# Fitting a minibinder to a helical face of a DUF4376 protein

A surface that mixes oily and charged side chains poses a chemical dilemma: a binder can pair with the charges or cover the hydrocarbon, but one side chain seldom does both well. This largely helical site, on a DUF4376 domain-containing protein from an unclassified Methylobacterium, set leucines, valines and isoleucine among glutamates and arginine.

The target sequence: MAYAYEAHLAAEAGGTTWDGWAVAVNERALTRTLSEVTATLLDARKDSDPWTFADGVDRPLTNDRLKVLSLQIRRHIGVCLAVYNQVAAGIGAGAITTAEVDGAFADVDAIVLKAAS

The starting 92-residue minibinder: SDDEIEEIRRFKRVLLEEFKVRADDYPEEARGLSRKERIALFNEEYTEKFFGYVRSARDRGRIDDFEYRRFLADFVFEMFKVIEKLVERSNQ

Co-folded model of the target and the binder:
């Protein structure tokens, strides 16, 4: 249980990627997606407006790409939780190793990117 | 717990419905705000209400940090859908 909890924390906090750049996944990122996508829907955001990636660097992100990124951030949180729930059920059954926990969370990025396409 | 999760989901549904009604009704042109400005203002108000409610639940130990962030993410997504529909309706 403790191993699975730490694996969940590491997978979620590790964030996701966009064009090879690390994207933070946290409360601040969620607040920013709400603000920036709302501005997009109300025609108040420009395609030249930036997004701050996990390395602290601001890069332009078009309005269409911002919407895709915001869905990917949400998806990352949901997938990490779903993987944890499956792993926790396996631990309760006494049938899962730490290698299997690591394997389950290694799939997160692929699942997130597939759903976002 | 399942009961706490469902209580939070019910509160979310209440807030989203209230937002829709207020934004759709355009209650007061006398305030001098455009439709877009009112949608943005009400979005901010209801987001603060929901985020504060869920943060309080986490702070009291009723949900954990992962559940907290899941609720925030779901609310953000559902608010996008509501605002998108409101914008589509006004363009017709």
């Amino acid at each position: 249980m403790a191993y699975a909890y730490e694996a969940h924390l590491a997978a979620e906090a590790g964030g996701t990627t966009w064009d090879g750049w690390a994207v933070a996944v946290n409360e601040r990122a969620l607040t920013r997606t709400l603000s920036e996508v709302t501005a997009t829907l109300l025609d108040a955001r420009k395609d030249s407006d930036p997004w701050t990636f996990a390395d602290g660097v601001d890069r332009p992100l078009t309005n269409d790409r911002l919407k895709v990124l915001s869905l990917q951030i949400r998806r990352h949180i949901g997938v990490c939780l779903a993987v944890y729930n499956q792993v926790a059920a396996g631990i309760g059954a006494g049938a899962i190793t730490t290698a299997e926990v690591d394997g389950a969370f290694a799939d997160v990025d692929a699942i997130v990117l597939k759903a976002a396409s | 717990s399942d009961d706490e999760i469902e209580e939070i989901r019910r509160f979310k549904r209440v807030l989203l419905e209230e937002f829709k009604v207020r934004a759709d009704d355009y209650p007061e042109e006398a305030r001098g705000l455009s439709r877009k400005e009112r949608i943005a203002l009400f979005n901010e108000e209801y987001t603060e209400k929901f985020f504060g409610y869920v943060r309080s639940a986490r702070d009291r130990g009723r949900i954990d940090d992962f559940e907290y962030r899941r609720f925030l993410a779901d609310f953000v997504f559902e608010m996008f859908k509501v605002i998108e529909k409101l914008v589509e309706r006004s363009n017709q």

All structures were computer models, and their effects on binding were predicted, not measured. Each candidate carried substitutions in the binder and was compared with the parent, the best design up to that point.

1. The first candidate had leucine in place of Arg69, a helix 3 residue that formed a salt bridge with the target's Glu12. Predicted binding was enhanced, and this became the parent. Leucine still touched Glu12 and also reached target Asn26, Leu30 and Ile77, so a snug nonpolar fit was probably worth more than the charge pair.

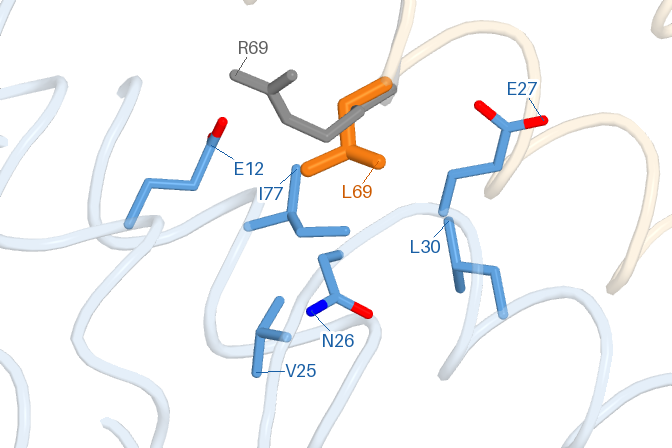
Leucine in place of Arg69 near target Glu12, Asn26, Leu30 and Ile77, with the old side chain gray, the new one orange and target residues blue. These views use one predicted model apiece and draw its polar contacts as dashes; a bond that most other predictions lack is treated as absent in the text.

2. Isoleucine stood in place of Arg70, and tyrosines in place of Met79 and Phe80. The originals touched the target's Leu81, its Leu34, and its Thr33, Leu34 and Val37, respectively. This form was predicted to grip far less tightly and was dropped. The model could not place it reliably on the target, leaving no contacts to explain the loss.

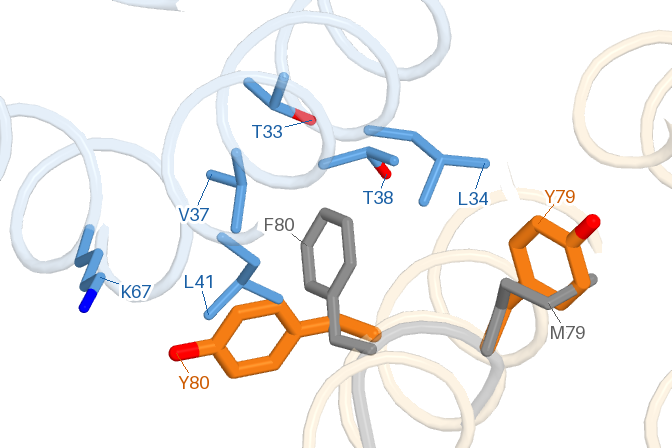
Tyrosines in place of Met79 and Phe80, beside target Thr33, Leu34 and Val37.

3. Phenylalanine went in place of Tyr68, which hydrogen-bonded to target Glu27, and proline in place of Arg70, which lay against target Leu81. The modelled interface was plausibly more stable, and both were kept. Phe68 still leaned on Glu27, while Pro70 met both Ile77 and Leu81. Close nonpolar packing may have outweighed the lost hydrogen bond and a lost salt bridge between binder Asp74 and target Arg74.

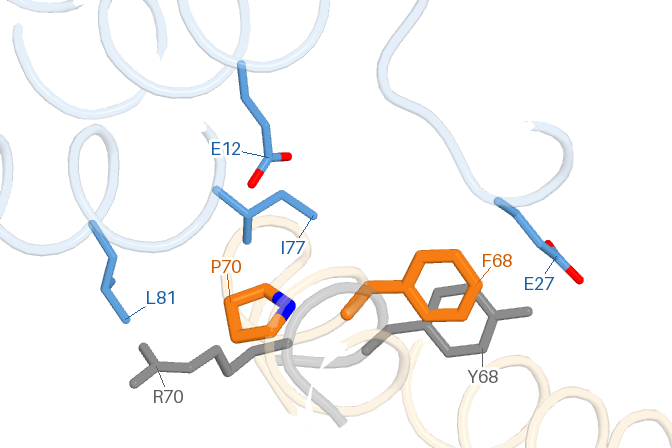
Phenylalanine in place of Tyr68 and proline in place of Arg70, with target Glu27, Ile77 and Leu81.

4. This candidate had valine in place of Ile5, asparagine in place of Ala73 and isoleucine in place of Phe80. Ile5 had no lasting target contact, Ala73 touched the target's Leu30, and Phe80 covered its Thr33, Leu34 and Val37. Computed engagement improved, and all three were carried forward. Asn73 added contacts with target Arg74 and Ile77, including a hydrogen bond to the Arg74 backbone, while Ile80 kept Leu34 and Val37. The credit could not be divided.

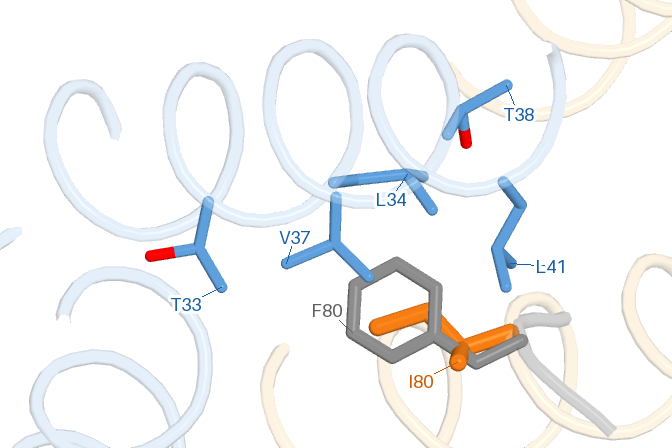
Isoleucine in place of Phe80, facing target Thr33, Leu34 and Val37.

5. Next came isoleucine in place of Pro70, which rested on the target's Ile77 and Leu81. It hurt predicted binding, so proline stayed. Isoleucine reached only Leu81, and the binder's Asp65 and Leu69 lost contacts too. Proline's compact ring probably seated this end of helix 3 better.

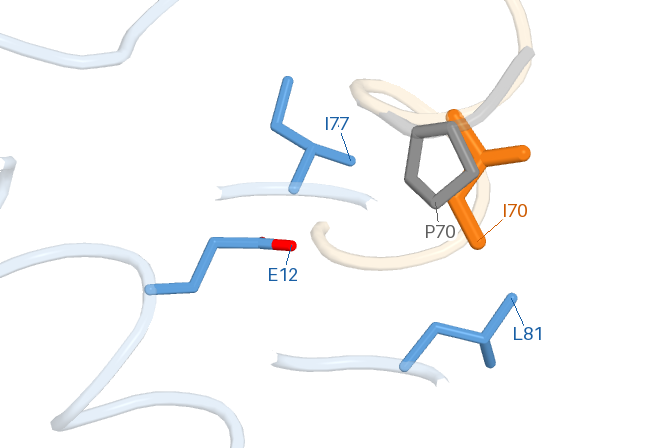
Isoleucine in place of Pro70, near target Ile77 and Leu81.

6. Phenylalanine stood in place of Arg35, valine in place of Asn43 and serine in place of Phe66. Arg35 had no steady partner, Asn43 touched target Leu34 and hydrogen-bonded to Thr38, and Phe66 spanned target Tyr5, His8, Leu81 and Tyr84. Together they appeared to favor binding in the model, giving a new parent. Phe35 grazed Leu42, Val43 kept Leu34, and Ser66 kept only Tyr5. These sparser contacts did not explain the gain.

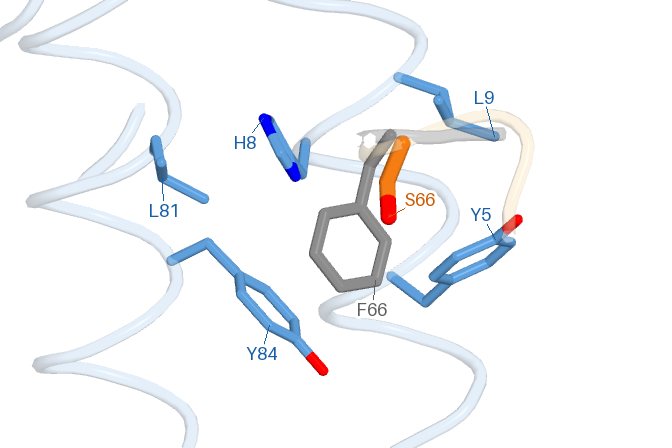
Serine in place of Phe66, with target Tyr5, His8, Leu81 and Tyr84.

7. Lysine went in place of Leu69, which touched target Glu12, Val25, Asn26 and Ile77, and phenylalanine in place of Pro70, which touched target Ile77 and Leu81. Predicted binding diminished, and the parent stood. Lys69 restored a salt bridge to Glu12 but left Val25 and Asn26, while Phe70 found no stable contact. The charge pair apparently could not repay the lost packing.

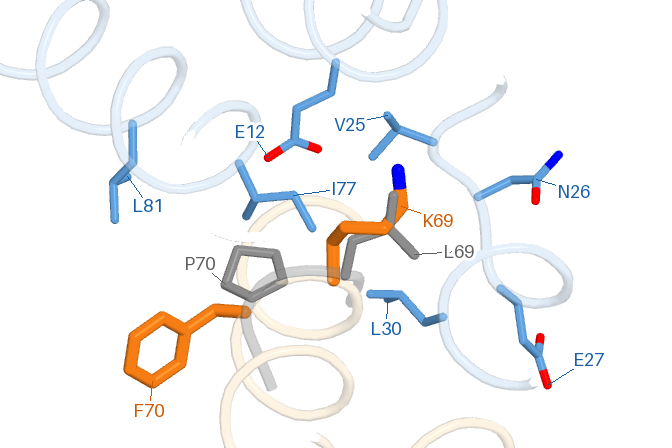
Lysine in place of Leu69 and phenylalanine in place of Pro70, near target Glu12, Ile77 and Leu81.

8. This candidate had glutamate in place of Asp2, which made no regular target contact, and serine in place of Asn73, which met target Leu30, Arg74 and Ile77. It was predicted to grip about as tightly and was not adopted. Serine kept Leu30 and Ile77 but lost Arg74, hinting that the backbone hydrogen bond was dispensable.

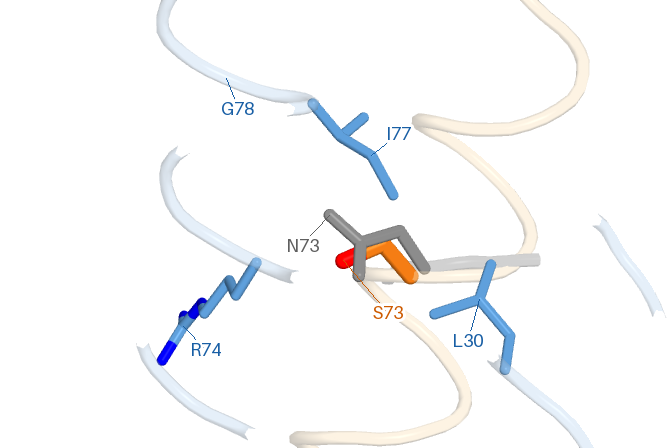
Serine in place of Asn73, among target Leu30, Arg74 and Ile77.

9. Glutamine stood in place of Leu72, which lay against target Glu27, and alanine in place of Glu84, which lay against target Leu41. The modelled interface was plausibly less stable, and both were discarded. Each new residue kept its partner, but the binder's Phe51, Phe68 and Leu69 lost contacts around target Val25, Glu27 and Thr31. Leu72 may have braced that cluster, though it was never changed alone.

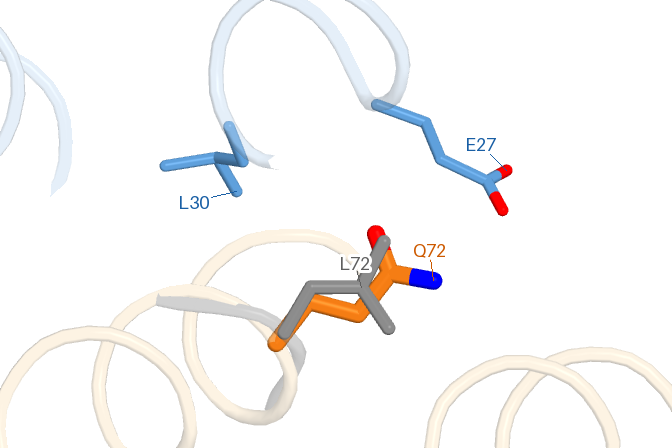
Glutamine in place of Leu72, beside target Glu27 and Leu30.

10. Tyrosine went in place of Lys36, which hydrogen-bonded to the backbone of target Leu42, and tryptophan in place of Phe77, which touched target Ser70 and Arg74. Computed engagement was comparable, so the parent remained. Tyr36 gave up the hydrogen bond but touched the target's Ala39, Leu42 and Ala44, and Trp77 added Thr33 and Leu71. Wider coverage brought no evident net benefit.

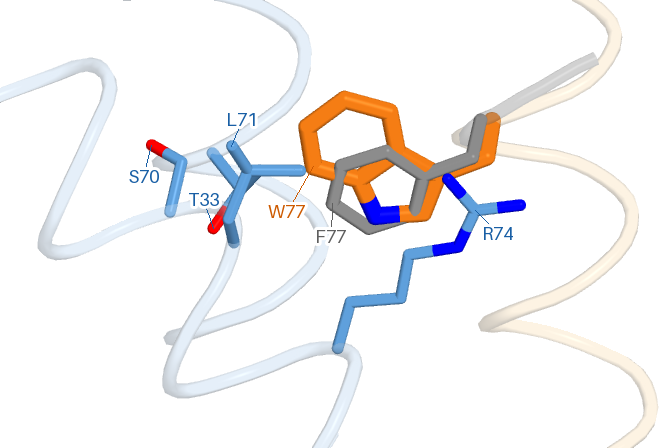
Tryptophan in place of Phe77, with target Thr33, Ser70, Leu71 and Arg74.

11. Then came histidine in place of Val43, which touched target Leu34, and aspartate in place of Asn73, which hydrogen-bonded to the backbone of target Arg74. The pair hurt predicted binding and was set aside. His43 added Thr38, and Asp73 exchanged the hydrogen bond for a salt bridge to Arg74. Stripping water from a charge beside target Leu30 and Ile77 may have been costly, or histidine may have fitted poorly.

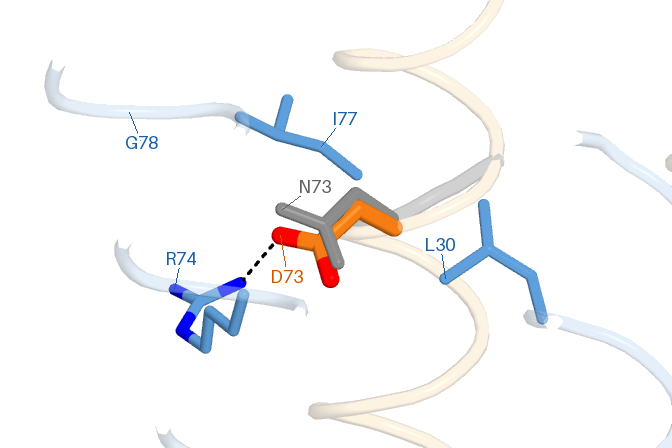
Aspartate in place of Asn73, among target Leu30, Arg74 and Ile77.

12. Serine in place of Asn73, the neighbor of target Leu30, Arg74 and Ile77, was now the only substitution. On its own it appeared binding-neutral in the model, and asparagine stayed. Only the Arg74 contacts disappeared, suggesting that a small, uncharged residue against Leu30 and Ile77 was enough.

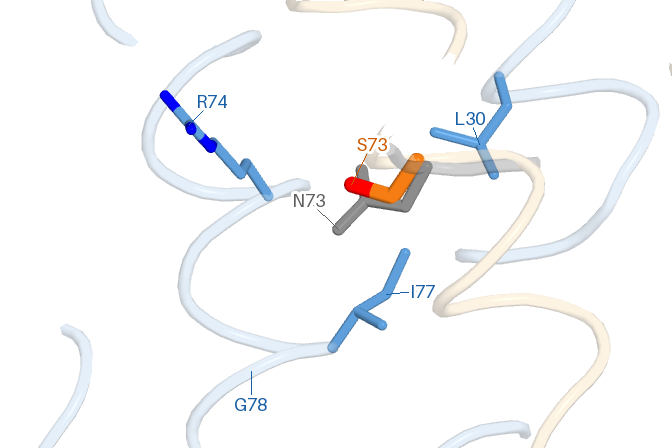
Serine in place of Asn73, with target Leu30, Arg74, Ile77 and Gly78.

13. Proline stood in place of Asp65, which began helix 3 and touched target Leu9. Predicted binding was preserved, and the parent was unchanged. Pro65 only brushed target Tyr5, which gained a hydrogen bond from binder Asp64. A helix's first turn often tolerates proline, and this edge seemed able to trade contacts.

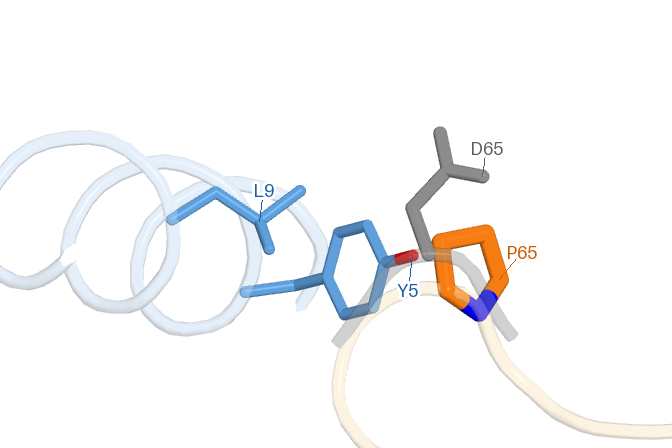
Proline in place of Asp65, near target Tyr5 and Leu9.

14. Asparagine went in place of Phe77, which touched target Ser70 and Arg74, and leucine in place of Ile80, which touched target Leu34 and Val37. The predicted grip was about as tight, and neither was retained. Asn77 hydrogen-bonded to Arg74, and Leu80 reached that arginine while keeping both nonpolar partners. These contacts may have made up for the missing ring.

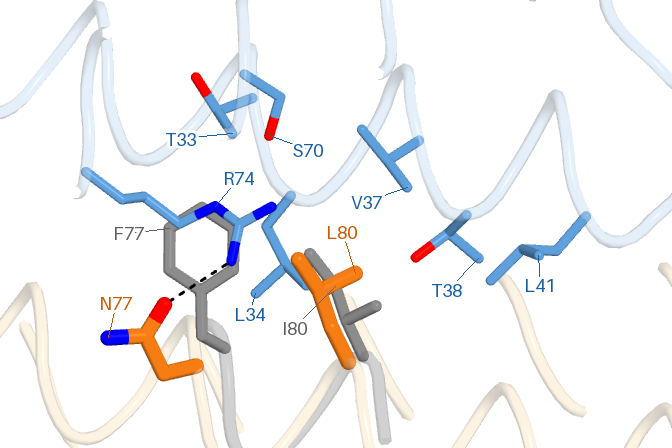
Asparagine in place of Phe77 and leucine in place of Ile80, with target Leu34, Val37 and Arg74.

15. This candidate had proline in place of Ile39, leucine in place of Phe51 and alanine in place of Pro70. The originals touched the target's Leu42, its Glu27 and Thr31, and its Ile77 and Leu81, respectively. The modelled interface was plausibly less stable, so the parent stood. Pro39 lost Leu42, Leu51 lost Thr31, and Ala70 merely grazed Ile77. Any of these losses could have mattered, and proline may also have distorted helix 2.

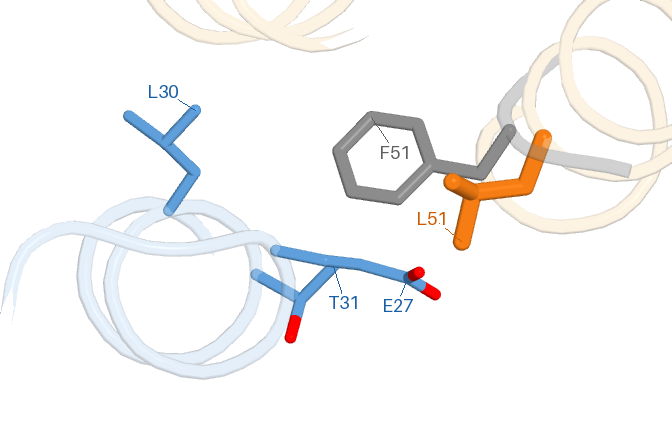
Leucine in place of Phe51, beside target Glu27, Leu30 and Thr31.

16. Valine stood in place of Ile39, the helix 2 residue resting on target Leu42. Computed engagement was comparable, and isoleucine stayed. Valine kept the contact, so a smaller branched side chain seemed sufficient.

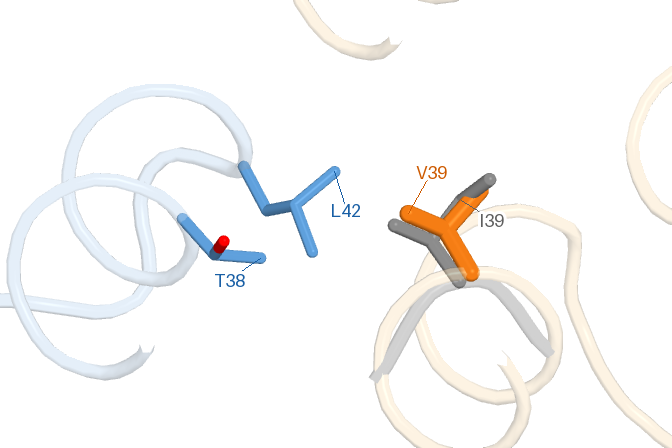
Valine in place of Ile39, near target Thr38 and Leu42.

17. Next came phenylalanine in place of Leu69, valine in place of Phe77 and methionine in place of Ile80. The originals touched the target's Glu12, Val25, Asn26 and Ile77, its Ser70 and Arg74, and its Leu34 and Val37, respectively. The combination hurt predicted binding and was dropped. Met80 spread further, Val77 scarcely reached Arg74, and Phe69 exchanged Val25 for Glu27 and Leu30. The ring may have crowded binder Asn73, which lost Leu30.

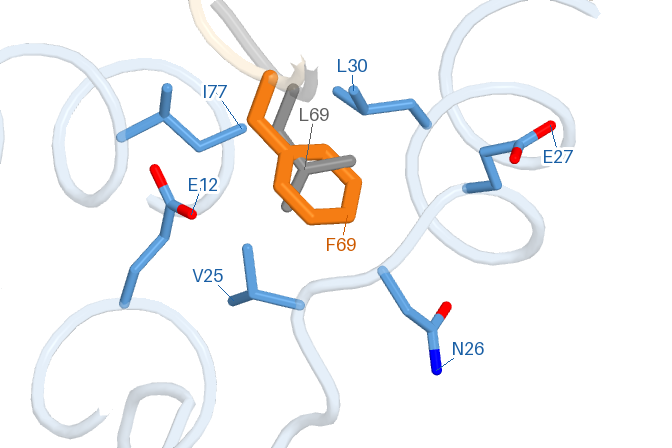
Phenylalanine in place of Leu69, among target Glu12, Asn26, Glu27, Leu30 and Ile77.

18. Isoleucines went in place of Leu69, which touched target Glu12, Val25, Asn26 and Ile77, and Glu84, which touched target Leu41. Together they appeared to disfavor binding in the model and were not kept. Ile69 traded Val25 for Leu30, and Ile84 still met Leu41. Leucine's shape may have mattered, but candidate 9 also lost ground when Glu84 was replaced.

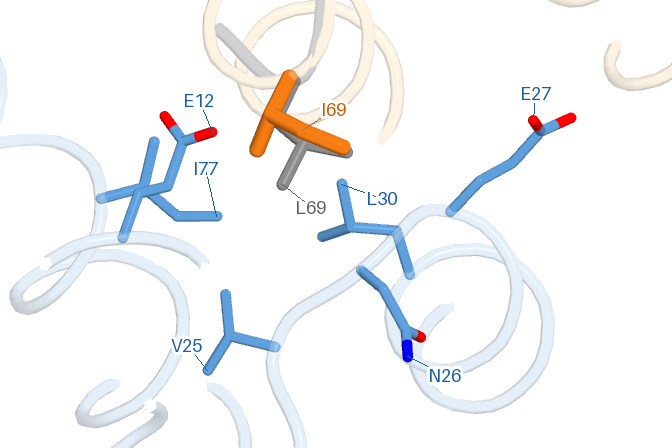
Isoleucine in place of Leu69, with target Glu12, Val25, Asn26, Leu30 and Ile77.

19. Threonine stood in place of Asp64, alanine in place of Ser66 and serine in place of Asn73. The first two originals flanked target Tyr5, and the third met target Leu30, Arg74 and Ile77. Predicted binding was preserved, leaving the parent in place. Both Tyr5 contacts survived and Ser73 again lost only Arg74, suggesting that these positions accepted several small residues.

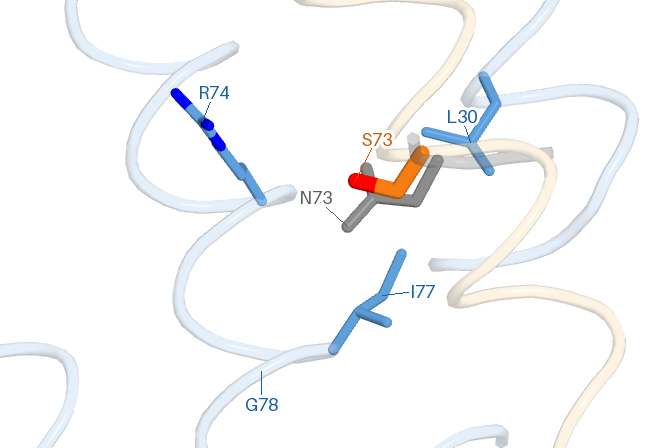
Serine in place of Asn73, beside target Leu30, Arg74 and Ile77.

The best design overall was candidate 6, with a confidently modelled interface and far better predicted binding than the start. It carried Val5, Phe35, Val43, Ser66, Phe68, Leu69, Pro70, Asn73 and Ile80.

Its sequence: SDDEVEEIRRFKRVLLEEFKVRADDYPEEARGLSFKERIALFVEEYTEKFFGYVRSARDRGRIDDSEFLPFLNDFVFEMIKVIEKLVERSNQ

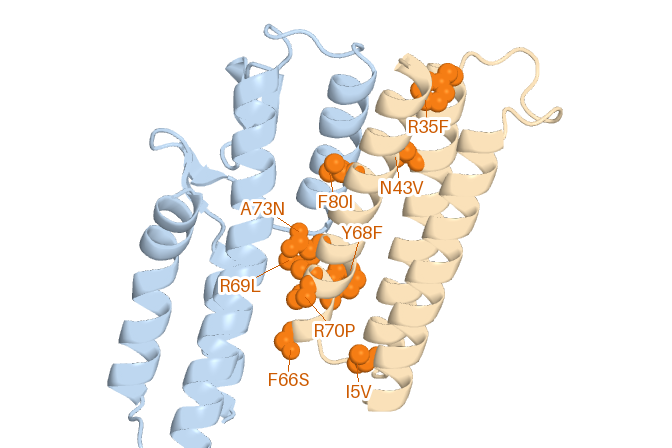
The final complex, with the target pale blue, the binder pale orange and side chains that differ from the start as orange spheres.

For this target, the predictions favored close, mostly nonpolar packing along binder helix 3. The clearest preferences, each tested alone, were leucine over arginine at 69 and proline over isoleucine at 70, both beside target Ile77. Position 73 suited a small, uncharged residue against target Leu30, and position 80 accepted isoleucine or leucine against target Leu34 and Val37. The binder's Val43, Thr47, Val76 and Met79 also covered Leu34, while its Ile83 and Glu84 met Leu41. Binder Phe51, Arg55, Phe68 and Leu72 surrounded target Glu27, with Arg55 supplying a salt bridge, and either isoleucine or valine at 39 served for target Leu42. Binder positions 64 to 66 and 77 seemed more forgiving.

The predictions argued against giving up packing for a salt bridge at 69. More tentatively, because they came in combination, they disfavored aspartate at 73, phenylalanine at 69 or 70, tyrosines at 79 and 80, proline at 39, and replacing Leu72 or Glu84.